The starting design is an 83-residue minibinder whose three helices lie against a polyketide cyclase from Desulfobulbales, mostly along a helical stretch of the target.

Target sequence: MVRFERDKIVIGMIIHCAAEDAWRLLIDTQQWPHWGPSVFEVACEHRYIGPGSKGRVKTLLGFWVPFSVTEFRDQQFWGWRIGRFPATGHRISVEDETTCVVAFDMPWWAIPYLVVCRIALGRIRRLLASGGQHL

Starting binder sequence: DDDEFEEDEDDEELYELYIEIIEKLIGKMSKEQARAYLKAARILIGPLIRLLKENGDDDPGLLRLVEREYEEFLRLYEEVSKQ

Predicted starting complex, target first:
């Protein structure tokens, strides 16, 4: 599901899990390489990000770049900067107790990155579906 | 088998919308801007294709979608360059 919001592009997916579980996955730096196809490794002092968290990620291009969390609204949204550039926003919308929408937002000029986000959403859905350990 | 066809169908709709948006966007740019934009997009997508092939844990339909995207950016780059 893709839409425009003013000067942003938003891509999202319905995930059949509690919103809190999706949120925990998104803020868990140890999980980023498992769902973020452009994030290969993470070096961050704290496992779970919060307001103002900083660290480094090893990118799709094979080198380390610093990141900083620039916006953090607990259980709802976080955004970050990679090097000097604003990067993706990460959104959670509650649908009900067992269903949420996970979405990424990005600037309008980042349309080629939608494929990366589509891959990430597919991985997130599979991780949260298999979070029951019985799959 | 269980999710492959459904994901492929959704991905085809995303791809068609995505390409339509790209074409409209570059149509608003100068020739030089469009060429630079399409080149930058290929630089992003090319390494992604390589990594998806090496990783092998994603849906083959998604890999095909990304490969088509790369080919389309190349085609658009050449078309813009001819104008």
């Amino acid at each position: 599901m893709v839409r425009f919001e003013r000067d942003k592009i938003v891509i999202g997916m319905i995930i059949h899990c509690a919103a809190e579980d999706a949120w925990r996955l998104l803020i868990d730096t140890q999980q980023w390489p498992h769902w973020g196809p452009s994030v290969f490794e993470v070096a961050c002092e704290h496992r779970y990000i919060g307001p103002g968290s900083k660290g480094r990620v090893k990118t799709l291009l094979g080198f380390w770049v610093p990141f900083s969390v620039t916006e953090f609204r607990d259980q709802q949204f976080w955004g970050w900067r990679i090097g000097r550039f604003p990067a993706t926003g990460h959104r959670i919308s509650v649908e009900d107790e067992t269903t949420c929408v996970v979405a990424f937002d990005m600037p309008w000029w980042a349309i080629p990155y939608l494929v990366v986000c589509r891959i990430a959403l597919g991985r997130i859905r599979r991780l949260l579906a298999s979070g029951g350990q019985h799959l | 088998d269980d999710d492959e066809f459904e994901e492929d169908e959704d991905d085809e709709e995303l791809y068609e919308l995505y390409i339509e948006i790209i074409e409209k966007l570059i149509g608003k740019m100068s020739k030089e801007q469009a060429r630079a934009y399409l080149k930058a997009a290929r630089i992003l997508i090319g390494p992604l294709i390589r990594l998806l092939k090496e990783n092998g844990d994603d849906d083959p339909g998604l890999l095909r979608l990304v490969e088509r995207e790369y080919e389309e950016f190349l085609r658009l780059y050449e078309e813009v360059s001819k104008q």

In binder helix 1, E7 and D11 form salt bridges with target R125 and R118, while L14, L17, Y18, I21, I22 and L25 cover a patch that includes target V2, W108 and I111. Helix 2 sets Y37, A41 and L44 around target P112. In the following loop, D58 pairs with target R123 and R126, and helix 3 rests on target V115, R118 and I119.

All structures here are computed models, and every binding outcome is a prediction drawn from them, not a measurement. Each step mutates the best binder so far, called the incumbent. Residues belong to the binder unless marked as the target's.

Step 1, Y37→W, is likely a large setback. The tyrosine in helix 2 hydrogen-bonds to the backbone of target W109 and leans on target P112. With tryptophan, the binder has no reliable placement. The larger ring lacks the hydroxyl, so it probably cannot reproduce that bond in the same space.

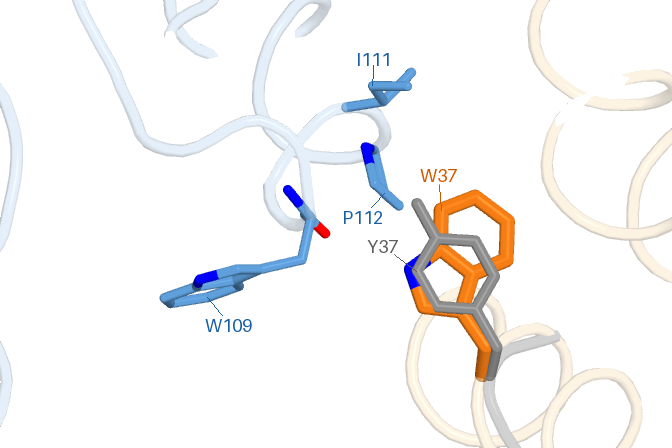
Y37→W laid onto the incumbent's pose near target W109, I111 and P112, with the old side chain gray, the new one orange and target residues blue. Here and below, any dashes link polar atoms that lie close in one sampled model; a bond that most other predictions lack is treated as absent in the text.

In step 2, D58→E leaves the design a much weaker binder by prediction. The loop aspartate bridges target R123 and R126, whereas the glutamate variant settles into no convincing pose. The charge is unchanged, which suggests that one extra methylene is enough to upset the loop's shape or its fit to the arginines.

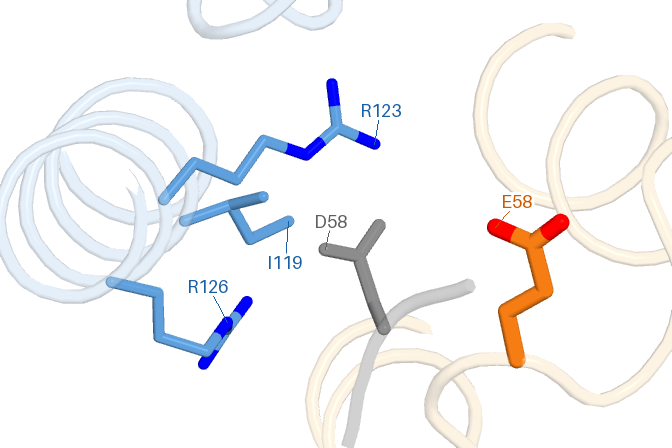
D58→E laid onto the incumbent's pose, beside target I119, R123 and R126.

In step 3, the D58→W variant is predicted to associate with the target less readily than the incumbent. Tryptophan cannot form the aspartate's salt bridges, and the pose is again uncertain. Yet the penalty is smaller than with glutamate, so charge alone cannot explain what this position prefers.

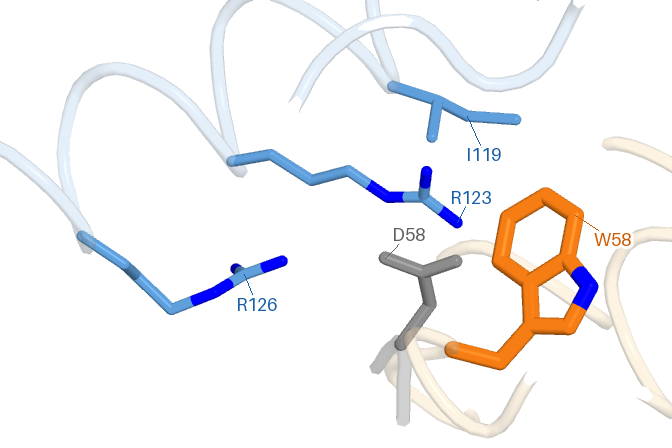
D58→W superimposed on the incumbent's pose, with target I119, R123 and R126.

Step 4 evaluates L44→F, which hurts modeled binding. This helix 2 leucine sits against target P112 and Y113, and the variant yields no dependable contacts to compare. Phenylalanine is also hydrophobic, but its broad, rigid ring may fit poorly where a branched chain nestles.

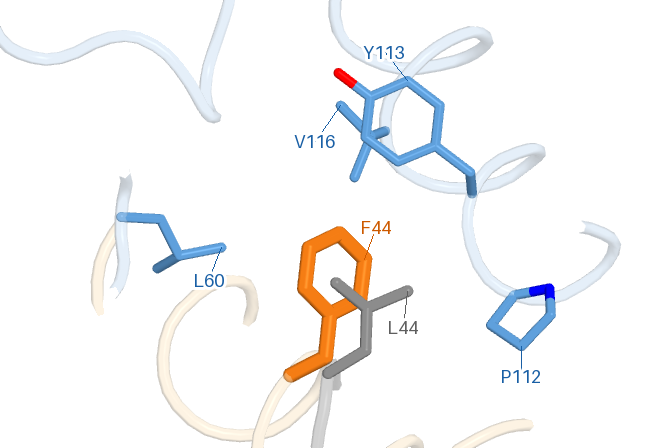
L44→F among target L60, P112, Y113 and V116.

Step 5 is P47→Q + L51→F; relative to the incumbent, predicted binding deteriorates sharply. In helix 2, P47 grazes target L60 and L61, and L51 lies against target F40 and L60. The double mutant cannot be placed with confidence. Either a polar group beside the leucines or a bulkier ring could be responsible.

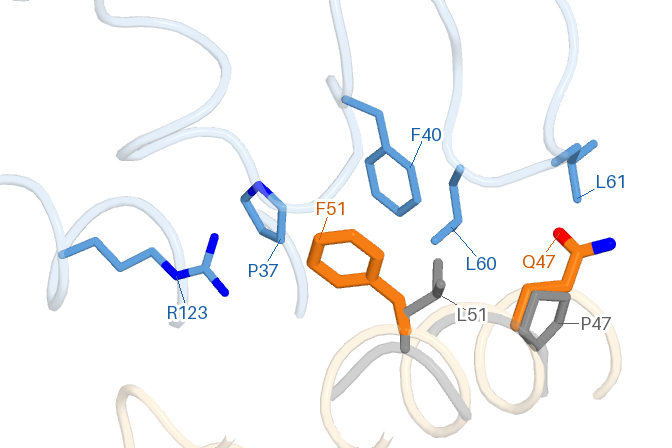
P47→Q + L51→F laid onto the incumbent's pose, near target P37, F40, L60, L61 and R123.

For step 6, E7→L + I22→L, the computed effect on binding is strongly unfavorable. Both positions lie in helix 1. The first mutation removes the charge that pairs with target R125, and the second moves a side-chain branch next to target I111. No trustworthy pose emerges, and the two effects cannot be separated.

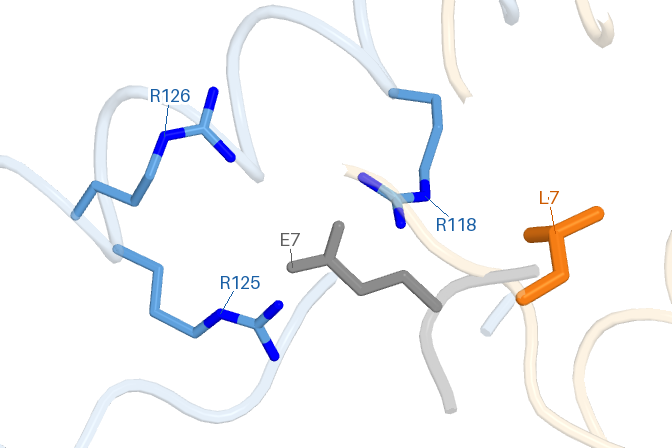
E7→L overlaid on the incumbent's pose, with target R118, R125 and R126.

Step 7, I45→V, is likely a large improvement. The helix 2 isoleucine only brushes target P112, and valine, one carbon smaller, brushes target P112 and V115. Elsewhere, L51 trades target L60 for target P37, and D57 gains a backbone hydrogen bond to target R126. The local contacts hardly explain the gain, though a smaller side chain may let the helices settle differently. This variant becomes the incumbent.

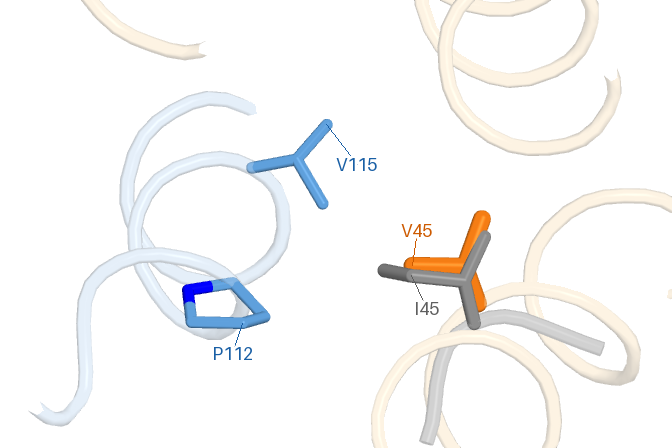
I45→V beside target P112 and V115.

In step 8, D11→Q + D57→A is expected to leave a far weaker binder. D11 in helix 1 pairs with target R118, and D57 in the loop makes the backbone hydrogen bond to target R126. The variant has no well-defined pose. Removing two negative charges from a face that meets arginines is a plausible cause, although neither mutation is tested alone.

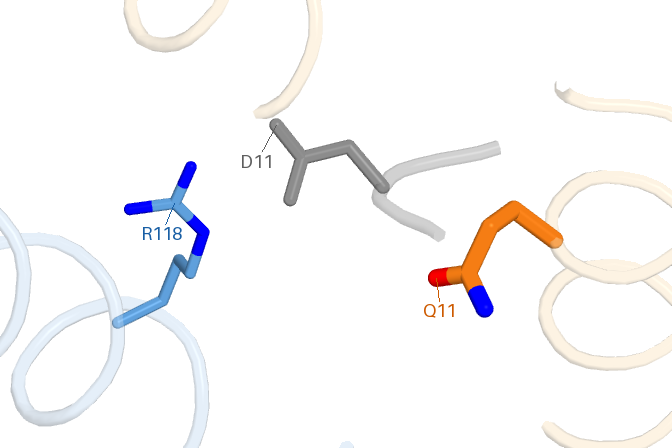
D11→Q laid onto the incumbent's pose, opposite target R118.

In step 9, the I43→W + L48→W variant associates far less readily than the incumbent in the model. On helix 2, I43 touches target L61, and L48 fits against target V116 and I119. With both tryptophans present, no credible placement remains. One or both rings probably need more room than this surface offers.

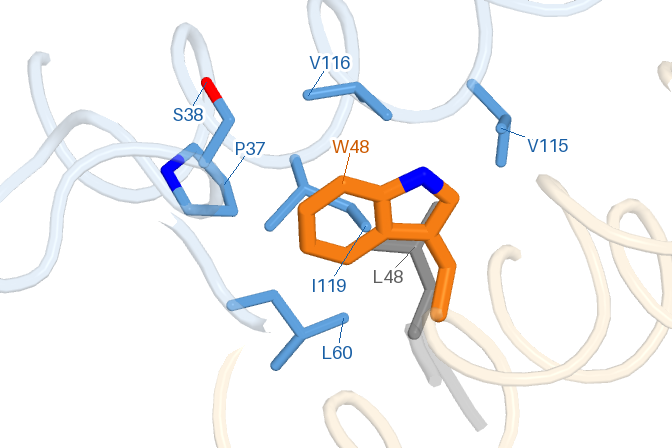
L48→W amid target P37, S38, L60, V115, V116 and I119.

Step 10 tests D59→P, which hurts predicted binding. The loop aspartate makes glancing contact with target R118, and proline makes equally faint contact with target R126. These contacts explain little. Proline removes a negative charge and restricts the backbone, and either could matter here.

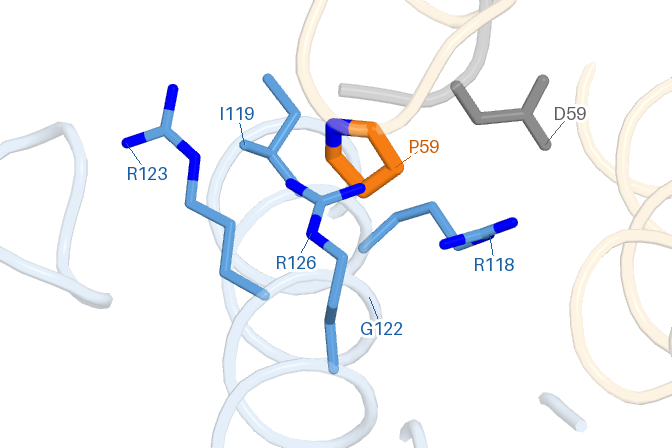
D59→P near target R118, I119, G122, R123 and R126.

Step 11 is L51→Q; relative to the incumbent, computed binding improves. Leucine lies against target P37 and F40. Glutamine gives up the phenylalanine but stays on target P37, hydrogen-bonding to its backbone and to target R123. Meanwhile, L14 reaches target L114, and D59 forms salt bridges with target R118 and R125. An amide seems to suit this partly polar site, though the distant changes may contribute. The mutation is carried forward with V45.

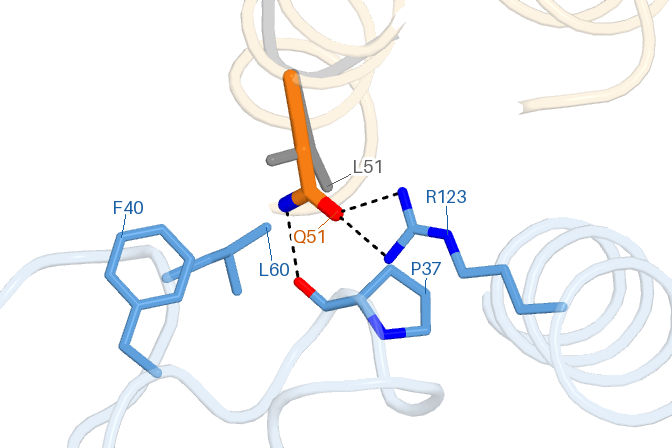
L51→Q with target P37, F40, L60 and R123.

For step 12, L48→Q, the predicted effect is strongly unfavorable. In the incumbent, this leucine spans target L60, V116 and I119, but glutamine keeps only target V116. L44 also loses target V116, amid other packing changes. The substitution matches the one just kept at position 51, but here the partners are aliphatic, so the amide probably sheds water without gaining hydrogen bonds in return.

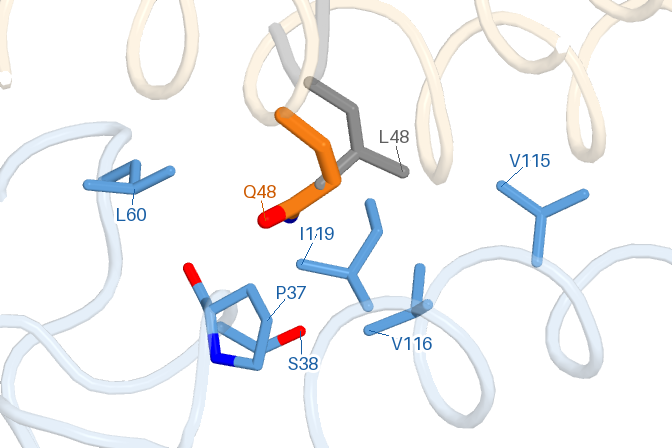
L48→Q among target P37, S38, L60, V115, V116 and I119.

Step 13, P47→K, is likely a major setback. Proline rests on target L60, and lysine reaches both target L60 and L61. The loop's pairings also change: D57 swaps its backbone hydrogen bond for salt bridges to target R123 and R126, while D58 loses target R123 and D59 loses target R125. Proline may shape helix 2 in a way that positions the loop, and added contact does not appear to compensate.

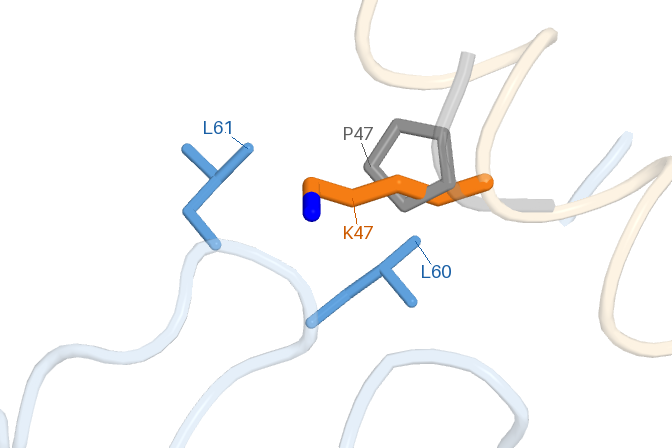
P47→K beside target L60 and L61.

In step 14, Y18→T + I21→V is predicted to leave a much stronger binder. In helix 1, Y18 covers target I111, P112 and L114 and hydrogen-bonds to that proline's backbone, whereas threonine touches only target I111. Position 21 keeps target I111 and exchanges target F4 for target W108. E7 gains a salt bridge to target R118 and L65 meets target V115, while I22 loses target P112 and D59 loses target R125.

Smaller side chains may let helix 1 seat more comfortably, even at the cost of a hydrogen bond. Neither mutation can be credited alone, and both enter the incumbent.

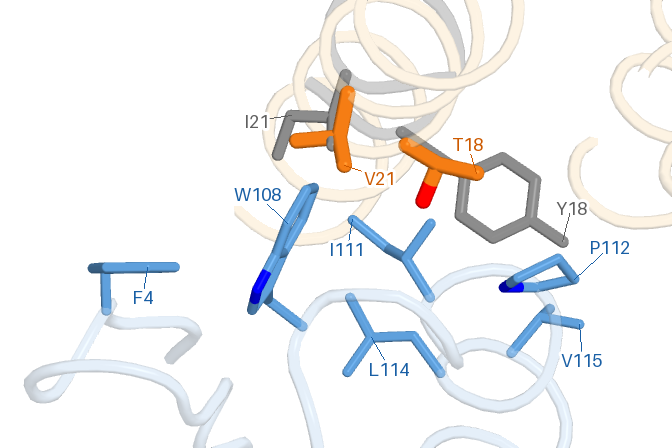
Y18→T + I21→V with target F4, W108, I111, P112, L114 and V115.

In step 15, the Q51→I variant is expected to associate about as readily as the incumbent. Glutamine's hydrogen bonds to target P37 and R123 give way to packing against target F40 and L60, and D57 gains salt bridges with target R123 and R126. Those hydrogen bonds therefore appear replaceable by other contacts. The incumbent keeps Q51.

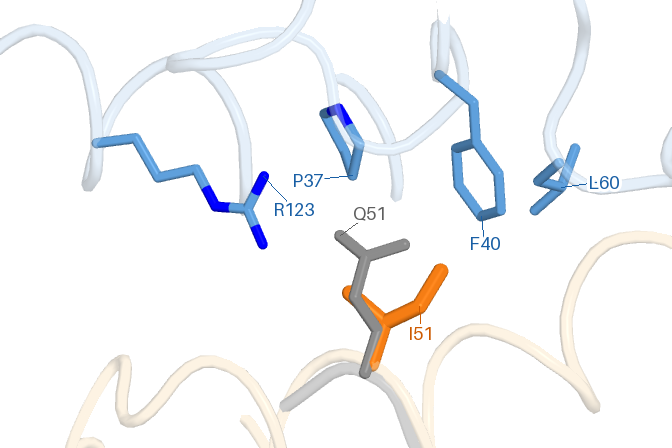
Q51→I near target P37, F40, L60 and R123.

Step 16 evaluates P47→W + F73→W, which greatly hurts modeled binding. Like lysine, W47 extends the contact from target L60 to target L61. In helix 3, F73 skims target P112, but W73 has no lasting partner. Some packing appears elsewhere, while D59 loses target R118 and L65 loses target V115. The result fits a preference for proline at position 47, though W73 may share the blame.

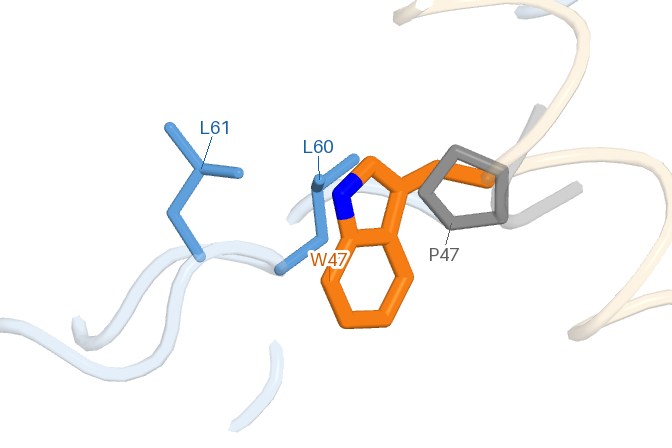
P47→W beside target L60 and L61.

Step 17 is Y37→H + E69→A; against the incumbent, predicted binding deteriorates severely. Histidine touches target W109 but lacks tyrosine's backbone hydrogen bond and its contact with target P112. In helix 3, alanine scarcely reaches target V115, where glutamate rests. The whole pose shifts, separating E7, T18 and V21 from target R118, I111 and W108, respectively. Together with step 1, this suggests an anchoring role for Y37, although A69 may contribute to the loss.

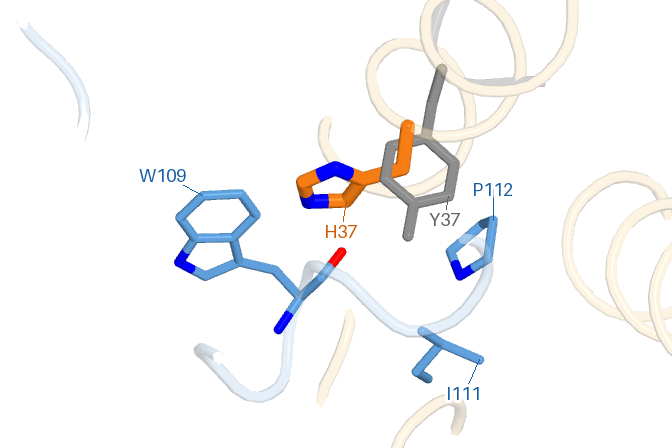
Y37→H with target W109, I111 and P112.

For step 18, L17→V, the computed effect on binding is essentially null. This helix 1 leucine touches target V2, while valine touches target F4, which V21 now contacts too. One hydrophobic contact seems to substitute for another, and L17 stays.

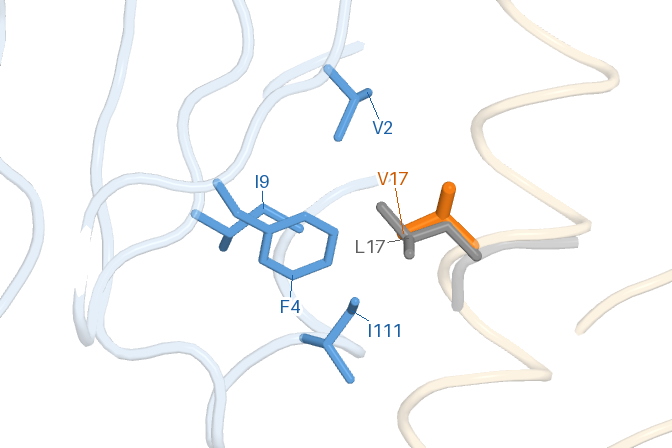
L17→V among target V2, F4, I9 and I111.

Step 19, E7→D + L65→Y, is likely a wash. Glutamate bridges target R118 and R125, but the shorter aspartate only just reaches the latter. In helix 3, tyrosine keeps leucine's contact with target V115. D59 gains a salt bridge to target R125 and L14 meets target I11, perhaps offsetting the loss at position 7. Neither mutation is retained.

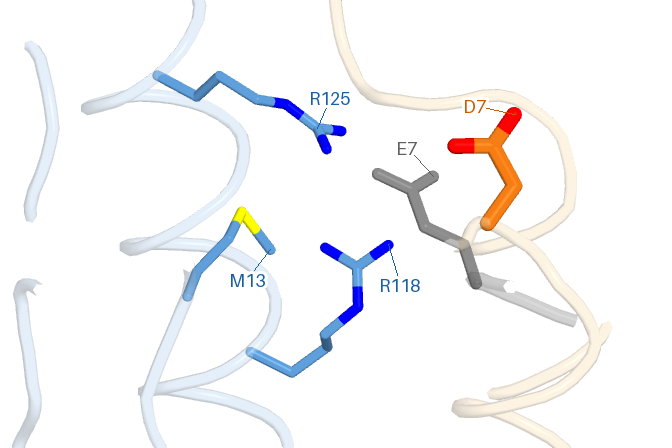
E7→D near target M13, R118 and R125.

The best design overall is the incumbent from step 14. It carries Y18→T + I21→V + I45→V + L51→Q and is predicted to bind far better than the starting design, with a confidently modeled interface.

Final binder sequence: DDDEFEEDEDDEELYELTIEVIEKLIGKMSKEQARAYLKAARILVGPLIRQLKENGDDDPGLLRLVEREYEEFLRLYEEVSKQ

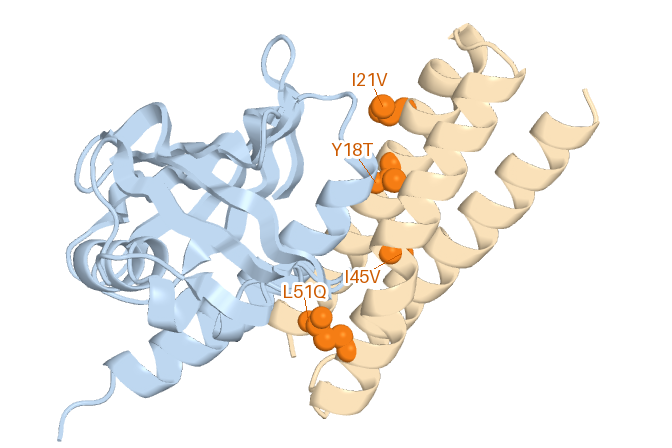
The whole final complex, with the target pale blue, the binder pale orange and the side chains that differ from the start as orange spheres.

Against this target, the predictions favor a hydrophobic center built from modestly sized side chains. A41, L44, L48 and L52 cover target P112, Y113, V116 and I119, supported by L62, L65 and E69 in helix 3. Valine is preferred to isoleucine at position 45, and the smaller pair T18 and V21 is preferred near target I111 and W108. The models also favor tyrosine at position 37, bonded to the backbone of target W109, and proline at position 47, beside target L60.

Around that center, the predictions favor acidic residues facing the target's arginines, with E7, D11 and D59 supplying the final salt bridges. Aspartate is also the preferred residue of those tried at position 58, although it is not among the final design's main contacts. Position 51 accepts either a hydrogen-bonding glutamine or a packing isoleucine, position 17 accepts leucine or valine, and D7 is tolerated together with Y65.

The predictions argue against an aromatic ring at position 44, a polar amide at 48, and replacement of Y37, P47, D58 or D59. On the less direct evidence of paired mutations, they also disfavor crowding helix 2 with tryptophans and stripping negative charge from the rim of the interface.